# Reading a nanobody interface with the N-terminal domain of U3 small nucleolar RNA-associated protein 6

The starting design is a 115-residue nanobody that sits across the helices of its target, a U3 small nucleolar RNA-associated protein 6 N-terminal domain-containing protein from flowering plants (Mesangiospermae). Every structure and binding outcome here is computed, and none is measured.

Target sequence: MADVVQYRLEKTLIELEDLERKGIFSRAELAEIVKKRRKFEYSLKRPSPLKQDYLTFIDYEKHLHQLRCLRARSIARELKESGTKKRLKKSVSDDAGILRILGIFRLAVMRFKGDIDLWFRYLEFCREHGHGRMKKV

Starting binder, numbered sequentially rather than by an antibody scheme: QVQLQESGGGLVQAGGSLRLSCAVSGITSPIDSTYWYRQAPGKQRELVAIILSNGSTVYADSAKGRFTISRDNTKNTVYLQMDNLKPEDTAVYYCNAFIEMRVYWGQGTQVTVSS

The predicted pose of the binder on its target:
Amino acid sequence: MADVVQYRLEKTLIELEDLERKGIFSRAELAEIVKKRRKFEYSLKRPSPLKQDYLTFIDYEKHLHQLRCLRARSIARELKESGTKKRLKKSVSDDAGILRILGIFRLAVMRFKGDIDLWFRYLEFCREHGHGRMKKV
Amino acid sequence: QVQLQESGGGLVQAGGSLRLSCAVSGITSPIDSTYWYRQAPGKQRELVAIILSNGSTVYADSAKGRFTISRDNTKNTVYLQMDNLKPEDTAVYYCNAFIEMRVYWGQGTQVTVSS
Repeated sequence: MADVVQYRLEKTLIELEDLERKGIFSRAELAEIVKKRRKFEYSLKRPSPLKQDYLTFIDYEKHLHQLRCLRARSIARELKESGTKKRLKKSVSDDAGILRILGIFRLAVMRFKGDIDLWFRYLEFCREHGHGRMKKV
Repeated sequence: QVQLQESGGGLVQAGGSLRLSCAVSGITSPIDSTYWYRQAPGKQRELVAIILSNGSTVYADSAKGRFTISRDNTKNTVYLQMDNLKPEDTAVYYCNAFIEMRVYWGQGTQVTVSS
């Protein structure tokens, strides 16, 4: 039976295959990303996950997003300098990192509802990434 | 206890060089990835350079061609070589490392580039 976890993994594979096709991550790097994400997700499924488990997962996904952005910029520059008309197209992977981080934040604030510092971190992240992605709570 | 200690900052004239170190102690596993950030007064912290577990490096546009990140696994130390420094490079530089599925930060080292 395909459950919600399996469905989410399948959607993640589409994003990761897109990143491999663009040359942003190698197959070996993508395998490592999947391995680390699974370990983080497992840590959140424990009976009593810590606030730090969410924050560490968020920090990992932030760093991964920054790496993706820097490599994409480098590839775009190389395509321009080579004189080709080929361009890195906008795709679902451009926003996937931000959406994933927002999802982890939502889980964290719902678990630790009285944690003011956590809410400020969440709201600050929403402000920095704009466009009304913050949920009204 | 895992600790990150930055060193090598200081005052340098424009056009000069500095080598920052990020020494990691208290670990039993290899450093996975290391990021160098900097924060100038009144500005947001910005990413400067990354070194991954496989040795791959990535640089911000402001650092490319002038900065080189490297790692010495025998000393558990990551370096940032900064050449042709400009006054705009003046900031507190922070290292950040991913080790054993956790992110750790150093306390930062001041770099000041005089014109």

In the binder's CDR3, Phe98 and Met101 rest against a target patch formed by Lys36, Lys39, Phe40 and Tyr60. Binder Tyr35, Tyr37 and Val103 gather around target His63, while binder Leu47, Ile50, Leu52 and Val58 cover the region around target Leu67 and Leu70. Salt bridges join binder Asp32 to target Lys36 and binder Asp61 to target Arg77.

Each candidate is made from the running best, initially this design, and compared with it.

## CDR3 and CDR2 across the helices

Q: Does the N96L candidate bind the target more tightly than the starting design does?

A: No, it is predicted to bind far less tightly. Binder Asn96 only grazes target His63, yet with leucine there the nanobody has no reliable placement. Losing a polar group beside the histidine may matter, but so light a contact does not explain so large a loss.

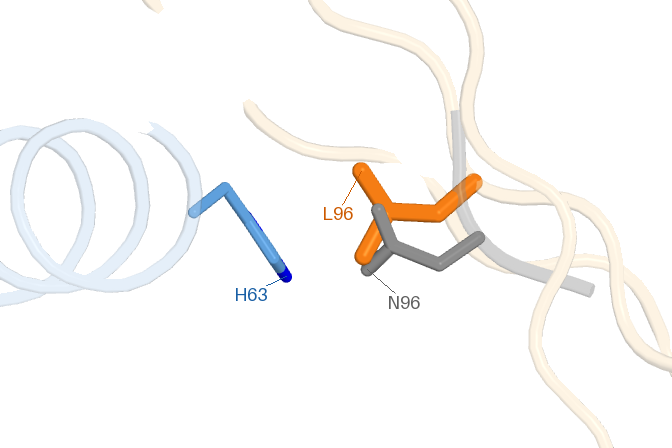
N96L beside target His63, with the old side chain gray, the new one orange and target residues blue. In every panel, a dashed line is a polar contact in that particular model; the text counts only contacts that most of the models share.

Q: What's the likely effect of N54D with M101A?

A: A large predicted loss in binding. Binder Asn54 hydrogen-bonds to target Glu29, and binder Met101 lies against target Lys36, Lys39 and Phe40. The candidate has no dependable pose. Aspartate could repel the glutamate and alanine could leave a gap, but their effects cannot be separated.

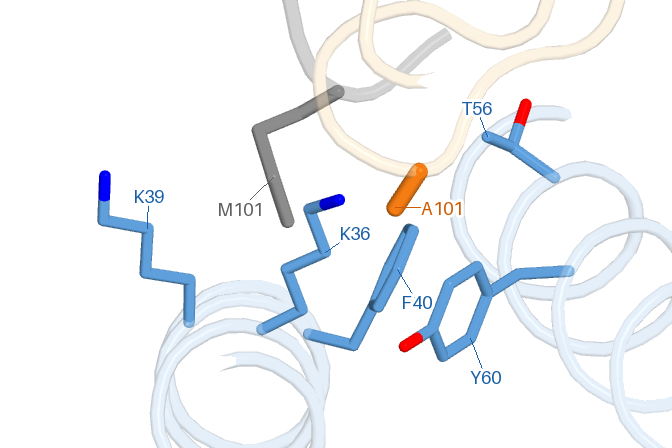
M101A overlaid on the earlier pose, with target Lys36, Lys39, Phe40, Thr56 and Tyr60.

Q: Does I50T with R102Y weaken or strengthen binding?

A: It greatly weakens predicted binding. Beforehand, binder Ile50 touches target Leu67 and binder Arg102 touches target Thr56; afterward, the docking is uncertain. Threonine offers a leucine less hydrophobic surface, though the tyrosine could also be responsible.

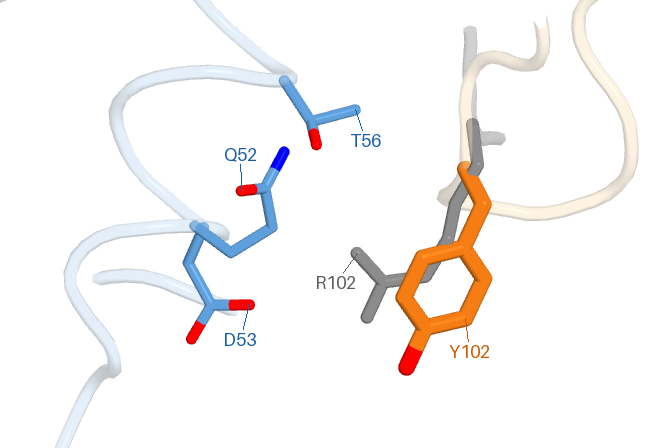
R102Y with target Gln52, Asp53 and Thr56.

Q: What is the binding consequence of I50W with L52V?

A: Much reduced binding is expected. Binder Ile50 and Leu52 share target Leu67, and no convincing complex emerges once they change. Enlarging one while shortening the other plausibly spoils their joint fit, even though both remain hydrophobic.

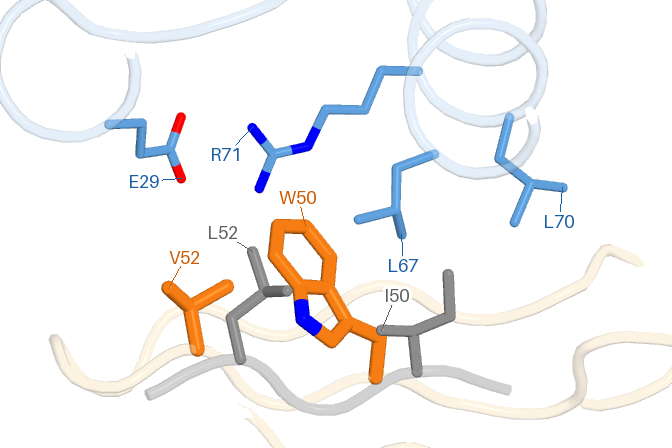
I50W and L52V with target Glu29, Leu67, Leu70 and Arg71.

Q: Does the candidate with N96D and F98Y bind more tightly than the running best?

A: Yes, it is predicted to bind more tightly, and it becomes the running best. Binder Asp96 presses against target His63 and hydrogen-bonds to it, where asparagine hardly made contact. A carboxylate is a good acceptor for a histidine ring NH. Binder Tyr98 keeps target Lys36 and Tyr60 but loses Phe40. This pair alone cannot show which substitution helps.

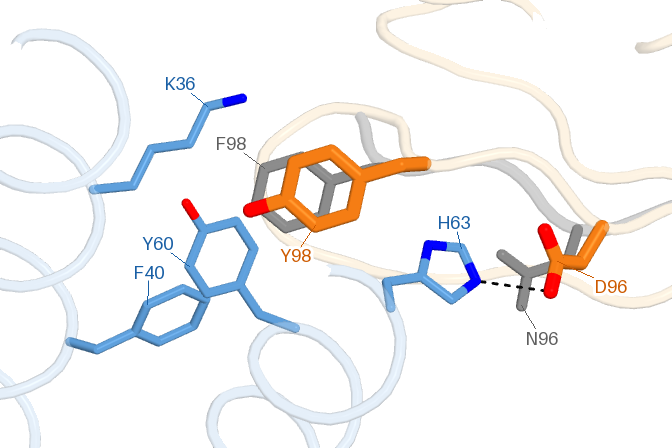
N96D and F98Y with target Lys36, Phe40, Tyr60 and His63.

Q: What's the likely effect of V58M with Y59F?

A: A large loss in computed binding, so neither is kept. Binder Met58 meets target Leu70 and Arg71 as valine did, and binder position 59 stays marginal. However, binder Leu47 and Ile50 both lose their hold on target Leu70, suggesting that the pair disturbs neighbouring packing.

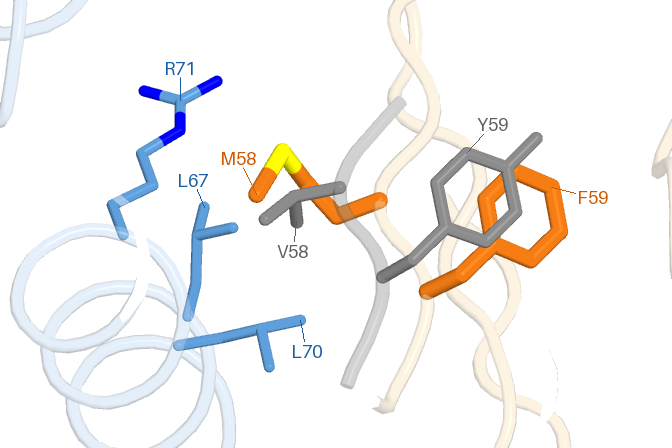
V58M and Y59F with target Leu67, Leu70 and Arg71.

Q: Does Y98F weaken or strengthen binding?

A: It strengthens predicted binding and gives a new running best. Binder Phe98 regains target Phe40 while keeping Lys36 and Tyr60, so this patch seems to prefer a ring without a hydroxyl. Only N96D now distinguishes the running best from the start, which credits the earlier gain to the aspartate.

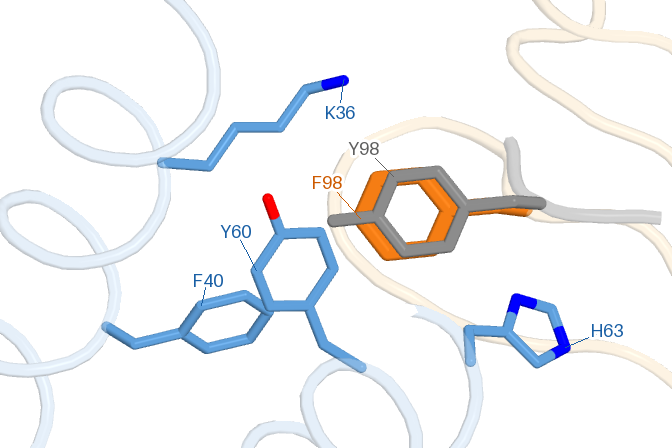
Y98F with target Lys36, Phe40, Tyr60 and His63.

## The CDR2 surface and the surroundings of target His63

Q: What does S56D mean for binding?

A: Essentially unaltered binding is predicted, and serine stays. Binder Ser56 brushes target Arg71. Aspartate forms a salt bridge with that arginine but also approaches the negative target Glu29, so attraction and repulsion may cancel.

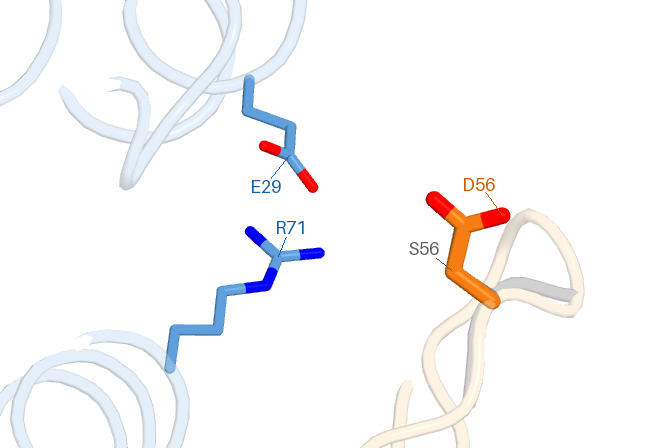
S56D with target Glu29 and Arg71.

Q: Does the candidate with D96N and V103T bind more tightly than the running best?

A: No, less tightly, by prediction. Binder position 96 gives up its hydrogen bond and packing with target His63. Binder Thr103 gains a hydrogen bond to target Asp59 but lacks valine's packing on Asp59 and His63. Nearby, binder Tyr35 loses its bond to that histidine's backbone, while binder Tyr37 gains a bond to the residue. The new bonds apparently fail to repay the losses.

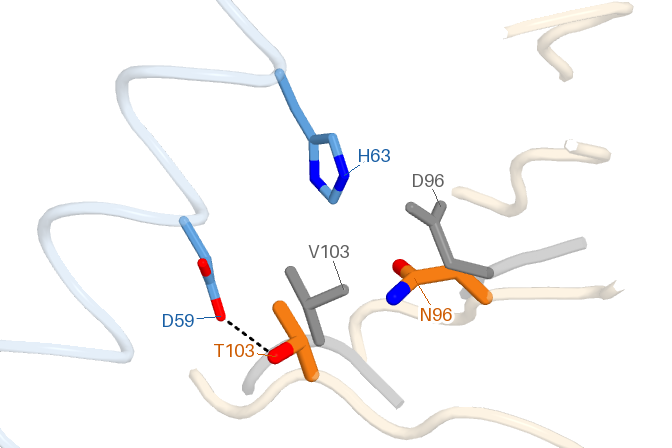
D96N and V103T with target Asp59 and His63.

Q: What's the likely effect of I50K with L52F?

A: A large loss in modelled binding. Binder Ile50 covers target Leu67 and Leu70, with binder Leu52 also on the former. The candidate docks differently, pairing its Lys50 with target Glu20 and laying its Phe52 against target Glu17, Glu20 and Arg21. A charge and a bulky ring together probably suit the original leucine patch poorly.

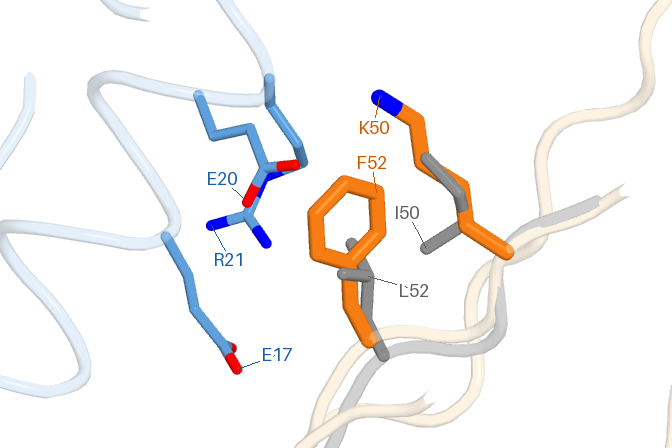
I50K and L52F, with the designs overlaid, beside target Glu17, Glu20 and Arg21.

Q: Does S33G with Y35K weaken or strengthen binding?

A: It sharply weakens predicted binding. Binder Ser33 scarcely reaches target His63, whereas binder Tyr35 lies against it and hydrogen-bonds to its backbone. The candidate cannot be placed with confidence. Losing the tyrosine is a plausible cause, although glycine may also loosen CDR1.

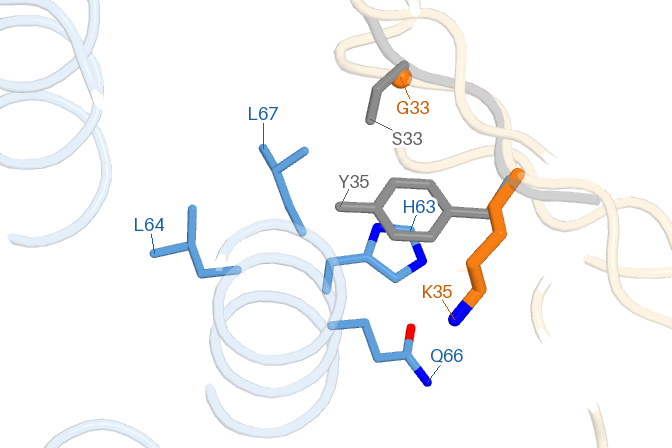
S33G and Y35K overlaid on the earlier pose, with target His63, Leu64, Gln66 and Leu67.

Q: What is the binding consequence of D96W with V103Y?

A: Binding is predicted to stay about level, so the pair is not carried forward. Binder Trp96 contacts target His63 without aspartate's hydrogen bond. Binder Tyr103 bonds to that histidine and extends valine's packing to target Thr56 and Tyr60. Binder Tyr37 also gains a bond to the histidine as binder Tyr35 loses its backbone bond. Broader aromatic contact may compensate for what is given up.

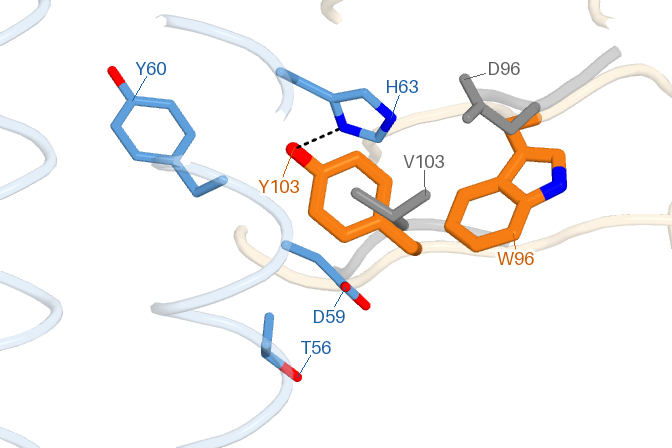
D96W and V103Y with target Thr56, Asp59, Tyr60 and His63.

Q: Does the candidate with Y35D and D96P bind more tightly than the running best?

A: No, far weaker binding is expected. Binder Tyr35 and Asp96 each pack against and hydrogen-bond to target His63, and replacing both leaves no trustworthy pose. Aspartate lacks tyrosine's reach, while proline has no polar side chain and may distort the backbone.

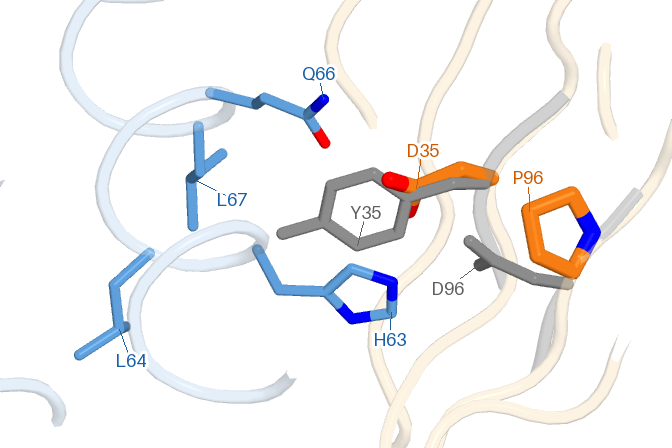
Y35D and D96P overlaid on the earlier pose, with target His63, Leu64, Gln66 and Leu67.

## Along CDR2 and over to the aromatic patch

Q: What's the likely effect of S56G?

A: No real change in predicted binding, and the running best stands. Glycine drops the faint contact between binder Ser56 and target Arg71. Together with S56D, this suggests that the position contributes little.

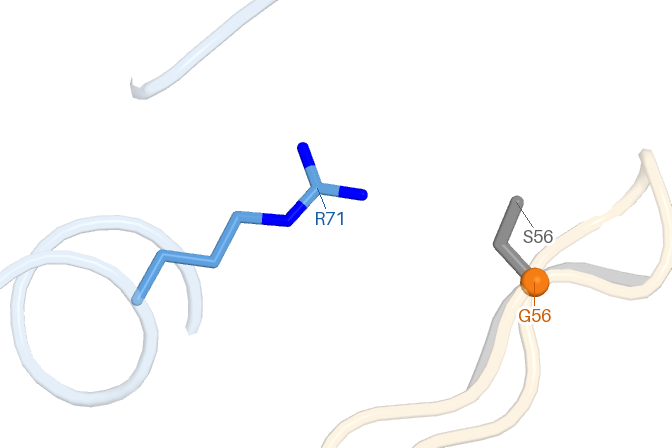
S56G with target Arg71.

Q: Does L52Y weaken or strengthen binding?

A: It weakens computed binding by a wide margin. Binder Leu52 rests on target Leu67, and tyrosine alone is enough to make the placement uncertain. A larger ring with a polar tip probably fits this spot less well than a compact aliphatic chain.

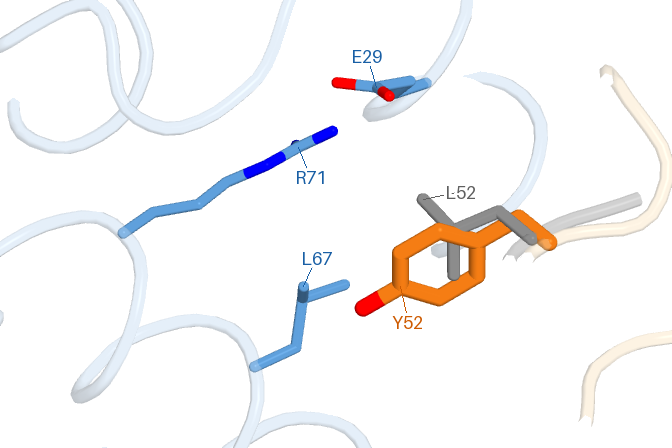
L52Y overlaid on the earlier pose, with target Glu29, Leu67 and Arg71.

Q: What do S56D and F98V together mean for binding?

A: Greatly reduced binding is predicted. The pose shifts: binder position 98 leaves target Lys36, Phe40 and Tyr60 and merely skims Tyr122, while binder position 56 drifts from target Arg71 to Lys113. Binder Asp96 also stops packing against target His63. Since S56D alone changes little, losing the phenyl ring is the likelier cause.

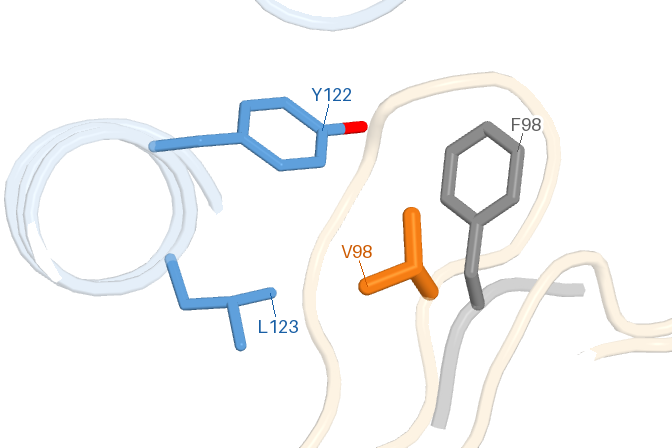
F98V, with the designs overlaid, beside target Tyr122 and Leu123.

Q: Does the Y59F candidate bind more tightly than the running best?

A: No, it is predicted to bind about as tightly, and tyrosine stays. Either ring only grazes target Leu70. Phenylalanine also brushes target Arg77, against which binder Lys64 now settles. This tolerance points toward V58M as the trouble in the earlier pair, although that candidate also carried binder Tyr98.

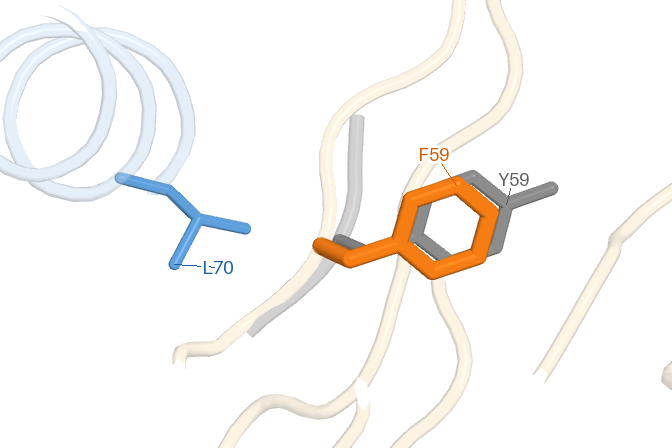
Y59F with target Leu70.

Q: What's the likely effect of V58G?

A: A large predicted loss in binding. Binder Val58 nestles against target Leu70 and Arg71, and with glycine no reliable complex is found. Removing the side chain presumably sacrifices that packing and may make the backbone more flexible.

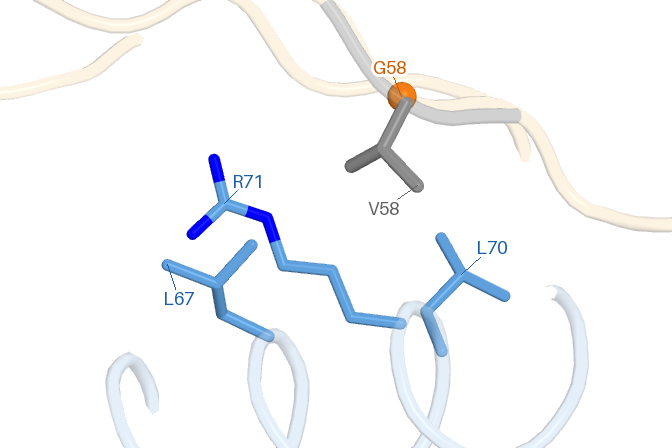
V58G overlaid on the earlier pose, with target Leu67, Leu70 and Arg71.

## The whole interface

The best design overall is the starting nanobody with the single substitution N96D, and it is predicted to bind far better than the start.

Final sequence: QVQLQESGGGLVQAGGSLRLSCAVSGITSPIDSTYWYRQAPGKQRELVAIILSNGSTVYADSAKGRFTISRDNTKNTVYLQMDNLKPEDTAVYYCDAFIEMRVYWGQGTQVTVSS

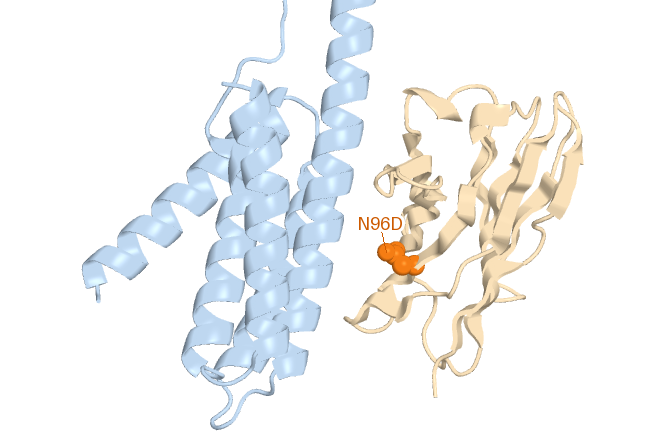
The final complex, with the target pale blue, the binder pale orange and the N96D side chain as orange spheres.

Around target His63, the predictions favor hydrogen bonding combined with close packing, supplied by binder Asp96 and Tyr35 with support from Val103. The binder pair Trp96 and Tyr103 is a comparable alternative.

At target Lys36, Phe40 and Tyr60, they favor phenylalanine at binder position 98 over tyrosine and, apparently, valine. Binder Met101 shares this patch, though its contribution is never isolated.

Over target Leu67 and Leu70, they favor medium-sized, branched hydrophobic side chains: binder Ile50, Leu52 and Val58. Binder positions 56 and 59 tolerate the single substitutions tried but gain nothing from them, even with a new salt bridge.

The predictions argue against stripping away the polar partners of target His63 without replacement, removing the ring at binder position 98, and bringing bulk, charge or gaps to the surface that covers the target's leucines.